# A minibinder against bacterial sigma-70

The starting design is a 72-residue minibinder that lays its second and third helices against a largely helical surface of the bacterial RNA polymerase sigma-70 factor.

Target: MFKQHIYISDKKYAFKDIFKDFYASQVMFAIKLIGSKHDAEDLVQDVFMNIWRSKPVFRNEIAFKSYIYLSTRNRCIDFLRKKRPQGDTIESIEHITNEVDFAVKEEAFRILEKAIEKLPNQTKEIMKLSMSGLSIQEIANQLGVSVNTIKTLKLRAYKSLKESYGDVFMMFLVTLLSF

Starting binder: DKLKEIKKVYKKLEKQVEEIKKTKDPKERKKLIRKAQRTLMDNKPLFVSNSSEEISDLFEEIILELLEIIDN

Modelled complex:
């Protein structure tokens, strides 16, 4: 039995409890992406083994969830790249990445929805409209403000999210918003 | 030595962002954005294992610039 602990915020969690709470959901997530239960279990086990070895520290649960999401996503992309008959061409890597990101869009947005709950109401509303697929112009029109106002409020929201959830979450945003 | 590696990654991202800014074709622009994302993901351990405020501040500007490019 391992005595390893993971820190999320100020709380210490036994690695076994983290594994128990998140393993099954990450396997289901990976199955959606790669279609193989056996391979999905192996990929997700590797994600948790890396966490066990590196002992990362997370600011909060949202930072932890975004880390696991990105780690599992990246392993699935790598797996699919190795399975392609034509190997690792630039075009095949691009297609695999796009397919994976499209397939996981709803789960990624669920993480973002929780992350924005503490934002002030106006910036939260703007982020929600962006998540719905509205362009900056469409958001500006709907809210009756200038495009520059939307850009300023979005920048403020991004800075607040970085302060709350850290750099890995910001990398998650870069991936999510490039749909 | 670690700082040297971090500065190399920053310069690479800076070059990638400048190339995205110059590119008008939507398909080519999206490919370049994916390339910058890959550079970030390949260097995720630098961000996770290094919670230094100096490292975070160094990359803040380039990450925010990427987010603004993606939104435009």
């Amino acid at each position: 039995m391992f005595k390893q602990h993971i820190y999320i915020s100020d709380k210490k969690y036994a690695f076994k409890d983290i594994f128990k709470d998140f393993y099954a959901s990450q396997v289901m997530f990976a199955i959606k992406l790669i279609g193989s239960k056996h391979d999905a279990e192996d990929l997700v086990q590797d994600v948790f083994m890396n966490i066990w070895r590196s002992k990362p520290v997370f600011r909060n649960e949202i930072a932890f969830k975004s880390y696991i999401y990105l780690s599992t996503r990246n392993r699935c992309i790598d797996f699919l790249r190795k399975k392609r008959p034509q190997g690792d061409t630039i075009e095949s890597i691009e297609h695999i990445t796009n397919e994976v990101d499209f397939a996981v869009k709803e789960e990624a947005f669920r993480i973002l929805e929780k992350a924005i709950e503490k934002l002030p109401n106006q910036t939260k509303e703007i982020m929600k409209l962006s998540m719905s697929g509205l362009s900056i112009q469409e958001i500006a029109n709907q809210l009756g403000v200038s495009v520059n106002t939307i850009k300023t409020l979005k920048l403020r929201a991004y800075k607040s999210l970085k302060e709350s959830y850290g750099d890995v979450f910001m990398m998650f945003l870069v991936t999510l918003l490039s749909f | 030595d670690k700082l040297k590696e971090i500065k190399k990654v920053y310069k690479k991202l800076e070059k990638q962002v400048e190339e995205i800014k110059k590119t008008k074709d939507p398909k080519e622009r999206k490919k370049l954005i994916r390339k910058a994302q890959r550079t970030l993901m390949d260097n995720k351990p630098l961000f996770v294992s290094n919670s230094s405020e100096e490292i975070s501040d160094l990359f803040e500007e380039i990450i925010l610039e990427l987010l603004e490019i993606i939104d435009n």

Binder helix 2 runs from a salt bridge with target Asp101 to nonpolar contacts with target Tyr67, Leu70 and Met171. Helix 3 sets leucines against target Tyr158 and acidic residues against target Lys154 and Lys162. All structures and binding outcomes here are computed, not measured.

## The end of helix 2

The first candidate has asparagine in place of Ser49, which makes no lasting target contact. Bearing this substitution, the binder is predicted to bind with about unchanged strength. Asn49 only grazes target Ser54, probably too little to matter, and serine stays.

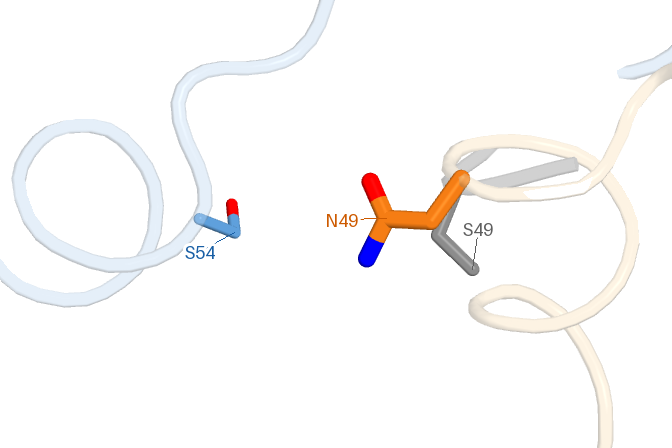
Asparagine (orange) in place of Ser49 (gray), with target Ser54 (blue). Throughout, dashed lines are the polar contacts of just the one model drawn; some don't hold up in repeat predictions, and the text doesn't count them.

Next come glutamate in place of Pro45, which has no steady partner, and alanine in place of Val48, which rests on target Tyr67 and Val168. Against the running best, the predicted advantage goes to the variant, and both are kept. Glu45 hydrogen-bonds to target Tyr67, while Ala48 still touches that ring and pairs its backbone with target Val57. Either substitution could be responsible.

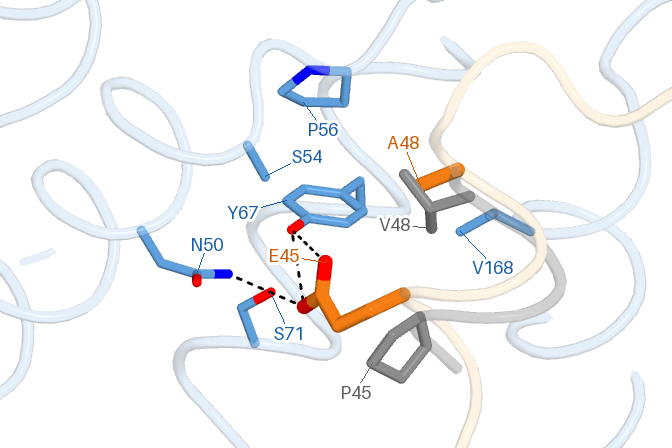
Alanine in place of Val48 and glutamate in place of Pro45, near target Tyr67, Ser71 and Val168.

## Across both helices

Arginine in place of Lys31, which brushes target Glu94, comes with lysine in place of Glu60, which salt-bridges target Lys162. The variant shows greatly reduced predicted binding. Arg31 reaches target Ile90, but the bridge goes, as does binder Ser56's backbone bond to Lys162. Setting lysine against lysine is the likely cost.

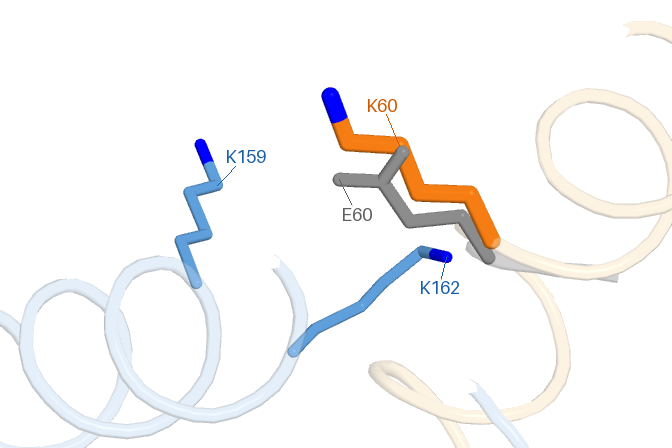
Lysine in place of Glu60, with target Lys159 and Lys162.

Now take leucine in place of Gln37, which hydrogen-bonds to target Ser178 and the Val174 backbone, with isoleucine in place of Leu67, which lies against target Tyr158, Leu173 and Val174. If tested, this pair should come out behind the running best. Leu37 touches target Val174 and Thr175 but cannot make glutamine's bonds, and Ile67 trades target Leu173 for Leu177. Both changes may contribute.

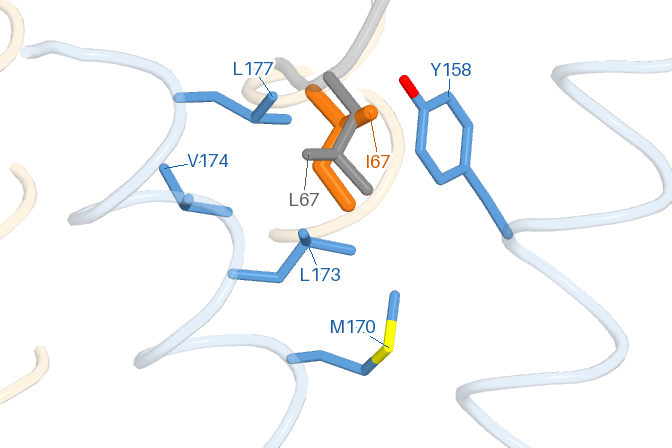
Isoleucine in place of Leu67, with target Tyr158, Leu173, Val174 and Leu177.

Lysine in place of Arg38, which sits near the like-charged target Arg81, accompanies isoleucine in place of Phe47, which covers target Asp167 and Met171. This variant is expected to bind less avidly than the running best. Lys38 finds no steady partner, Ile47 keeps only Met171, and binder Ser56 loses hydrogen bonds, which may explain the decline.

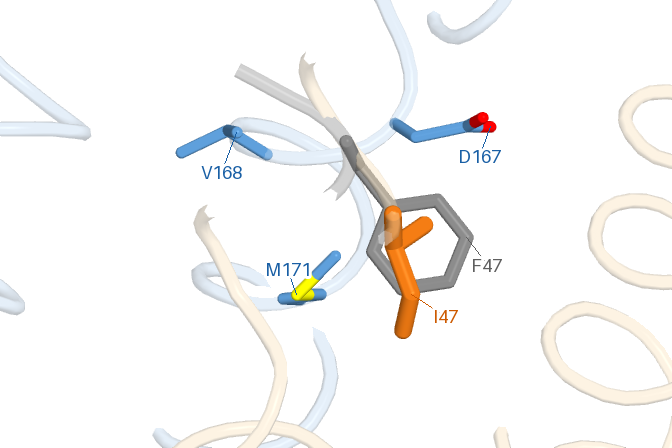
Isoleucine in place of Phe47, with target Asp167, Val168 and Met171.

The next candidate has alanine in place of Met41, which contacts target Leu70, Arg73 and Thr175, and phenylalanine in place of Lys44, which lies along target Tyr67 and Leu70 and hydrogen-bonds to Ser71. This binder is predicted to stick better than the running best, and both substitutions carry forward. Phe44 meets target Tyr67, Leu70, Ser71 and Val168, the Ala41 backbone bonds to target Asn74, and binder Glu45 gains target Ser71 and Arg75. A ring plausibly suits this mostly nonpolar patch, though its share is not isolated.

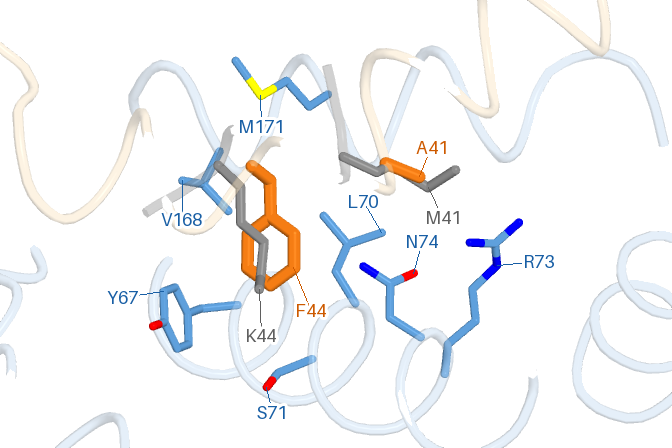
Phenylalanine in place of Lys44 and alanine in place of Met41, near target Tyr67, Leu70, Ser71 and Asn74.

## The binder's loops and their neighbouring helices

Phenylalanine goes in place of Asn72, the terminal residue, which skims target Ile136 and Lys151. Bearing it, the binder is predicted to bind more strongly and becomes the running best. The ring settles among target Leu112, Met127, Ser130, Met131, Leu173 and Leu177, and the backbone bonds to target Lys154 and Tyr158. Filling this hydrophobic pocket probably anchors the chain end.

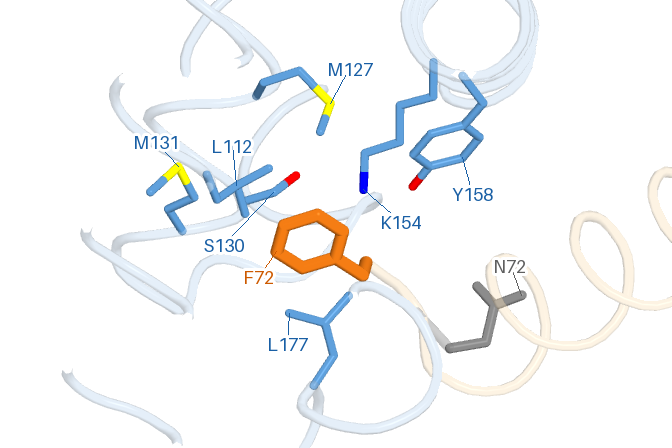
Phenylalanine in place of Asn72, the old binder overlaid on the new pose, with target Leu112, Met127, Met131 and Leu177.

Isoleucine in place of Phe47, now touching only target Met171, returns with arginine in place of Ser51, which hydrogen-bonds to target Asp167. The computed comparison is roughly a tie, so neither is kept. Ile47 retains Met171, while Arg51 has no stable contact. The contacts do not explain why the lost bond costs so little.

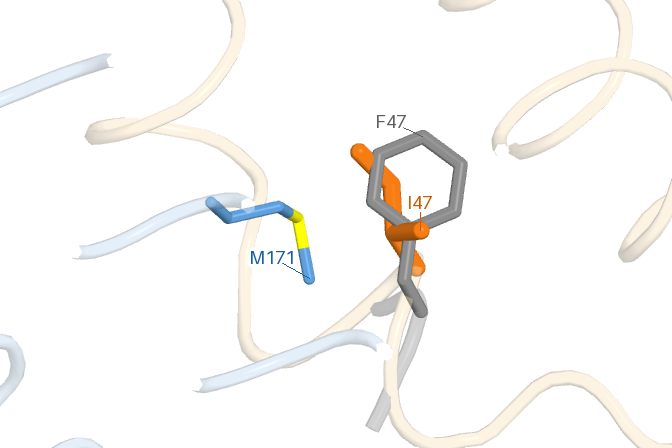
Isoleucine in place of Phe47, beside target Met171.

Tyrosine in place of Phe72 adds a hydroxyl to the ring in the pocket. The variant shows reduced binding in the prediction. Tyr72 lies outside the pocket, hydrogen-bonded to target Lys151, presumably because the hydroxyl is too polar or bulky to bury.

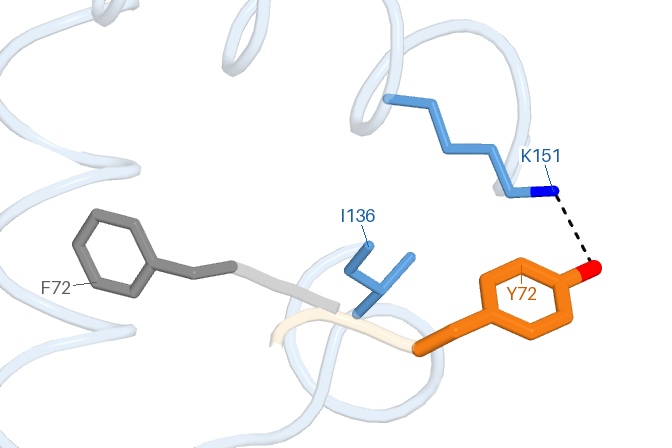
Tyrosine in place of Phe72, the old binder overlaid on the new pose, with target Ile136 and Lys151.

Glutamate in place of Asp71 lengthens a residue that touches target Ser135 and bonds to the Ile136 backbone. If tested, it should come out about level with the running best. Glu71 only brushes target Ile136 and Lys154, suggesting that the old contacts contribute little. Aspartate stays.

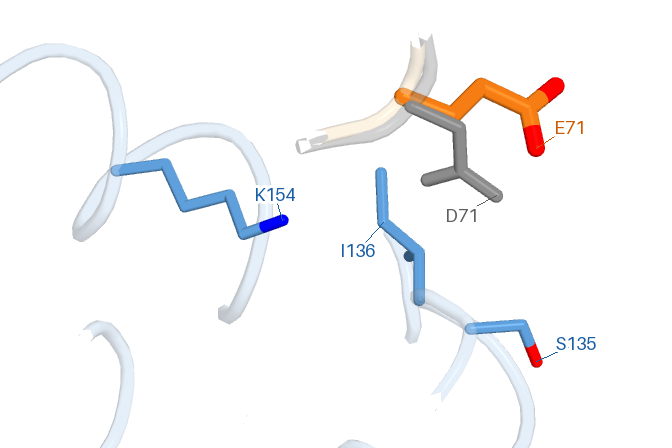
Glutamate in place of Asp71, with target Ser135, Ile136 and Lys154.

Methionine in place of Glu45, which engages target Tyr67, Ser71 and Arg75, is paired with tyrosine in place of Leu67, still against target Tyr158, Leu173 and Val174. The variant is expected to bind less avidly than the running best. The new tyrosine adds target Lys154 and Leu177, but Met45 keeps only target Tyr67. Losing glutamate's polar bonds may outweigh the added packing.

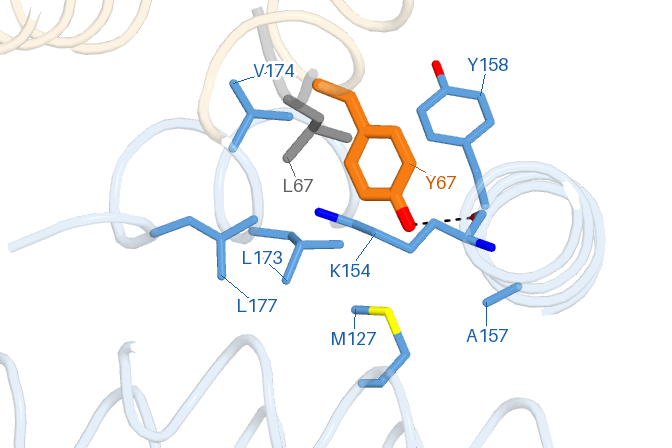
Tyrosine in place of Leu67, with target Lys154, Tyr158, Leu173 and Leu177.

Lysine in place of Glu60, the partner of target Lys162, now comes with leucine in place of the pocket-filling Phe72. As modelled, this binder sticks worse than the running best. The salt bridge disappears again, and Leu72 lies outside the pocket against target Ile136, Lys151 and Lys154. Either loss could account for the result.

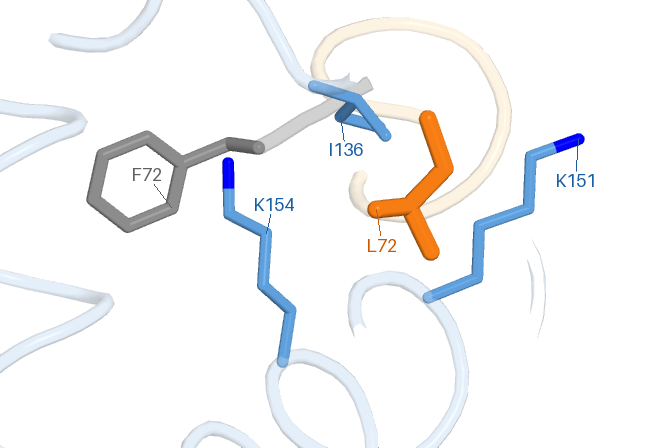
Leucine in place of Phe72, the old binder overlaid on the new pose, with target Ile136, Lys151 and Lys154.

## Helix 3 and the flanking sites

Histidine in place of Ile70 changes a residue resting on target Ser178. With this substitution, the binder is predicted to bind less strongly. His70 keeps that contact, while binder Glu68 loses its bridge to target Lys151. That bridge also vanished harmlessly with Glu71, so the cause is unclear.

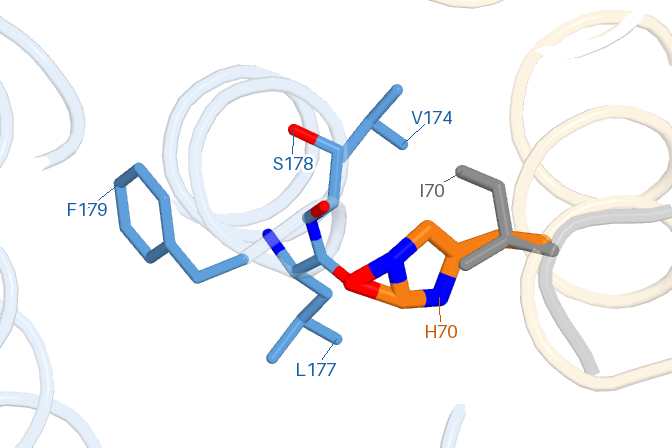
Histidine in place of Ile70, with target Val174, Leu177, Ser178 and Phe179.

Methionine in place of Glu45, the partner of target Ser71 and Arg75, returns with isoleucine in place of Leu67, on the target's Tyr158 patch. The predicted advantage lies with the running best. Met45 again keeps only target Tyr67, and Ile67 again misses target Leu173, so both sites probably suffer.

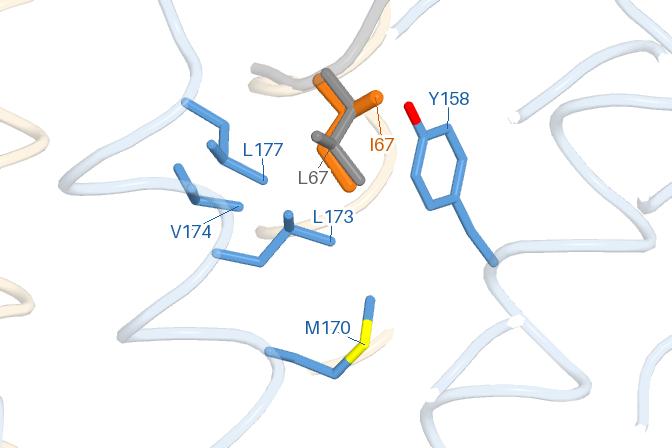
Isoleucine in place of Leu67, with target Tyr158, Leu173 and Val174.

Methionine in place of Leu64, which touches target Leu155 and Tyr158, joins aspartate in place of Phe72 in the pocket. The variant shows reduced computed binding. Met64 contacts target Tyr158 and Lys159, and Asp72 salt-bridges target Lys151, apparently poor compensation for an empty pocket.

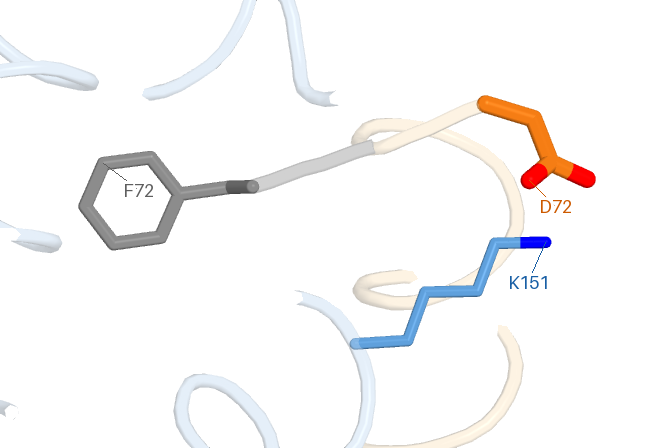
Aspartate in place of Phe72, the old binder overlaid on the new pose, with target Lys151.

Asparagine in place of Ser49, still without a steady partner, accompanies phenylalanine in place of Leu67, which touches target Tyr158, Leu173 and Val174. If tested, this candidate should come out ahead of the running best, and both are kept. Phe67 holds those contacts and adds target Met170, while Asn49 merely grazes target Tyr67. Since asparagine alone made little difference earlier, the ring is the likelier contributor.

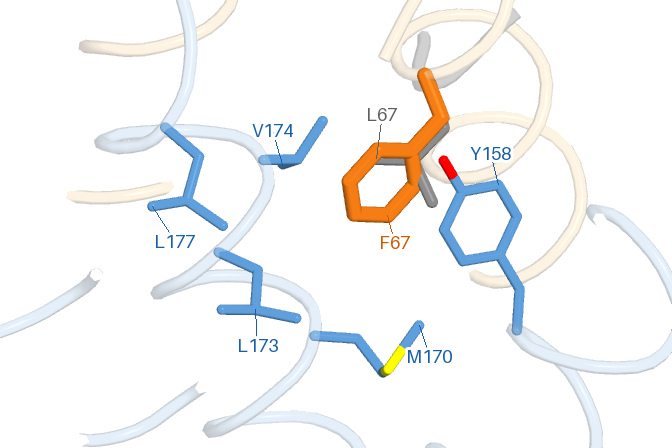
Phenylalanine in place of Leu67, with target Tyr158, Met170, Leu173 and Val174.

Arginine in place of Ser56, which hydrogen-bonds to target Lys162 and Asp167, comes with aspartate in place of Glu68, which salt-bridges target Lys151. The variant is expected to bind far less avidly than the running best. Arg56 scarcely meets Asp167, and Asp68 exchanges the bridge for a backbone bond to target Lys154. Arginine is probably too large for serine's close network.

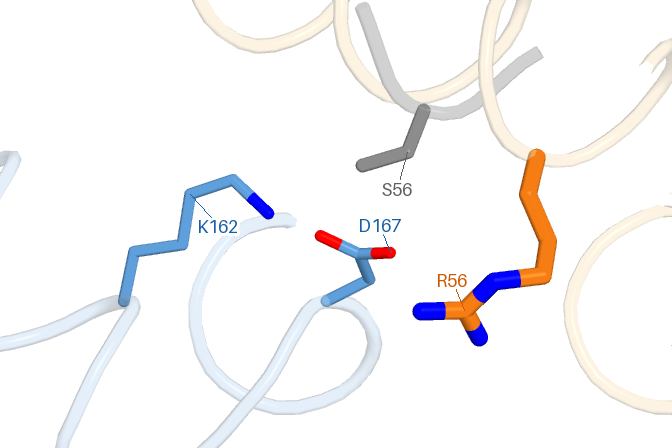
Arginine in place of Ser56, with target Lys162 and Asp167.

Tryptophan in place of Glu45, bonded to target Ser71 and Arg75, is combined with lysine in place of Phe72 in the pocket. This binder is predicted to stick far worse than the running best. Neither new residue holds a target contact, so widely separated anchors seem to fail together.

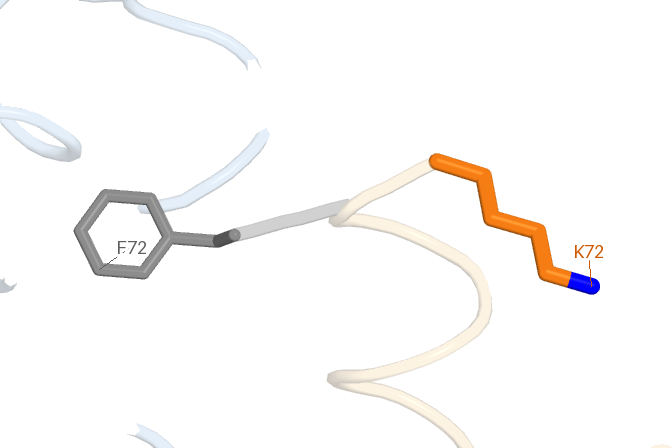
Lysine in place of Phe72, the old binder overlaid on the new pose, with no target residue near enough to draw.

## The whole interface

The best design carries Ala41, Phe44, Glu45, Ala48, Asn49, Phe67 and Phe72. It is predicted to bind far better than the start, with a confidently modelled interface.

Final binder: DKLKEIKKVYKKLEKQVEEIKKTKDPKERKKLIRKAQRTLADNFELFANNSSEEISDLFEEIILELFEIIDF

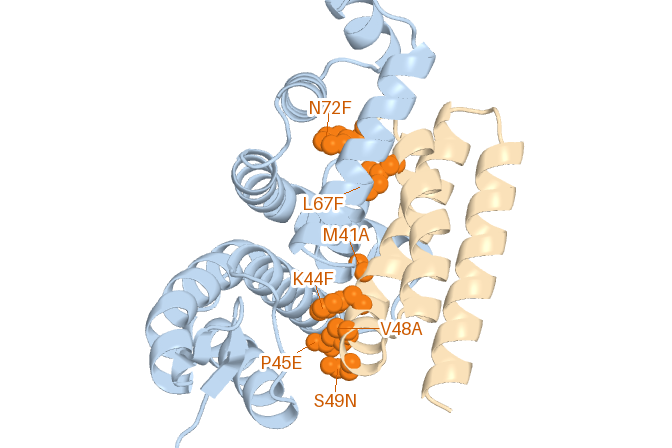
The final complex, with the target pale blue, the binder pale orange and the substituted side chains as orange spheres.

The predictions favor phenylalanine on the target's nonpolar patches: binder position 44 against target Tyr67 and Leu70, position 67 against target Tyr158 and Met170, and position 72 in the pocket around target Met127. The evidence is cleanest at 72, where even tyrosine stays outside the pocket, as do leucine, aspartate and lysine in paired substitutions.

Around these rings, they favor matched polar residues: binder Glu45 facing target Ser71 and Arg75, Glu60 facing target Lys162, a small Ser56 by target Lys162 and Asp167, and Gln37 bonding to target Ser178. The things to avoid, inferred mostly from paired substitutions, are positive charge at binder positions 56 and 60, nonpolar replacements for Gln37 or Glu45, isoleucine at 67 and histidine at 70.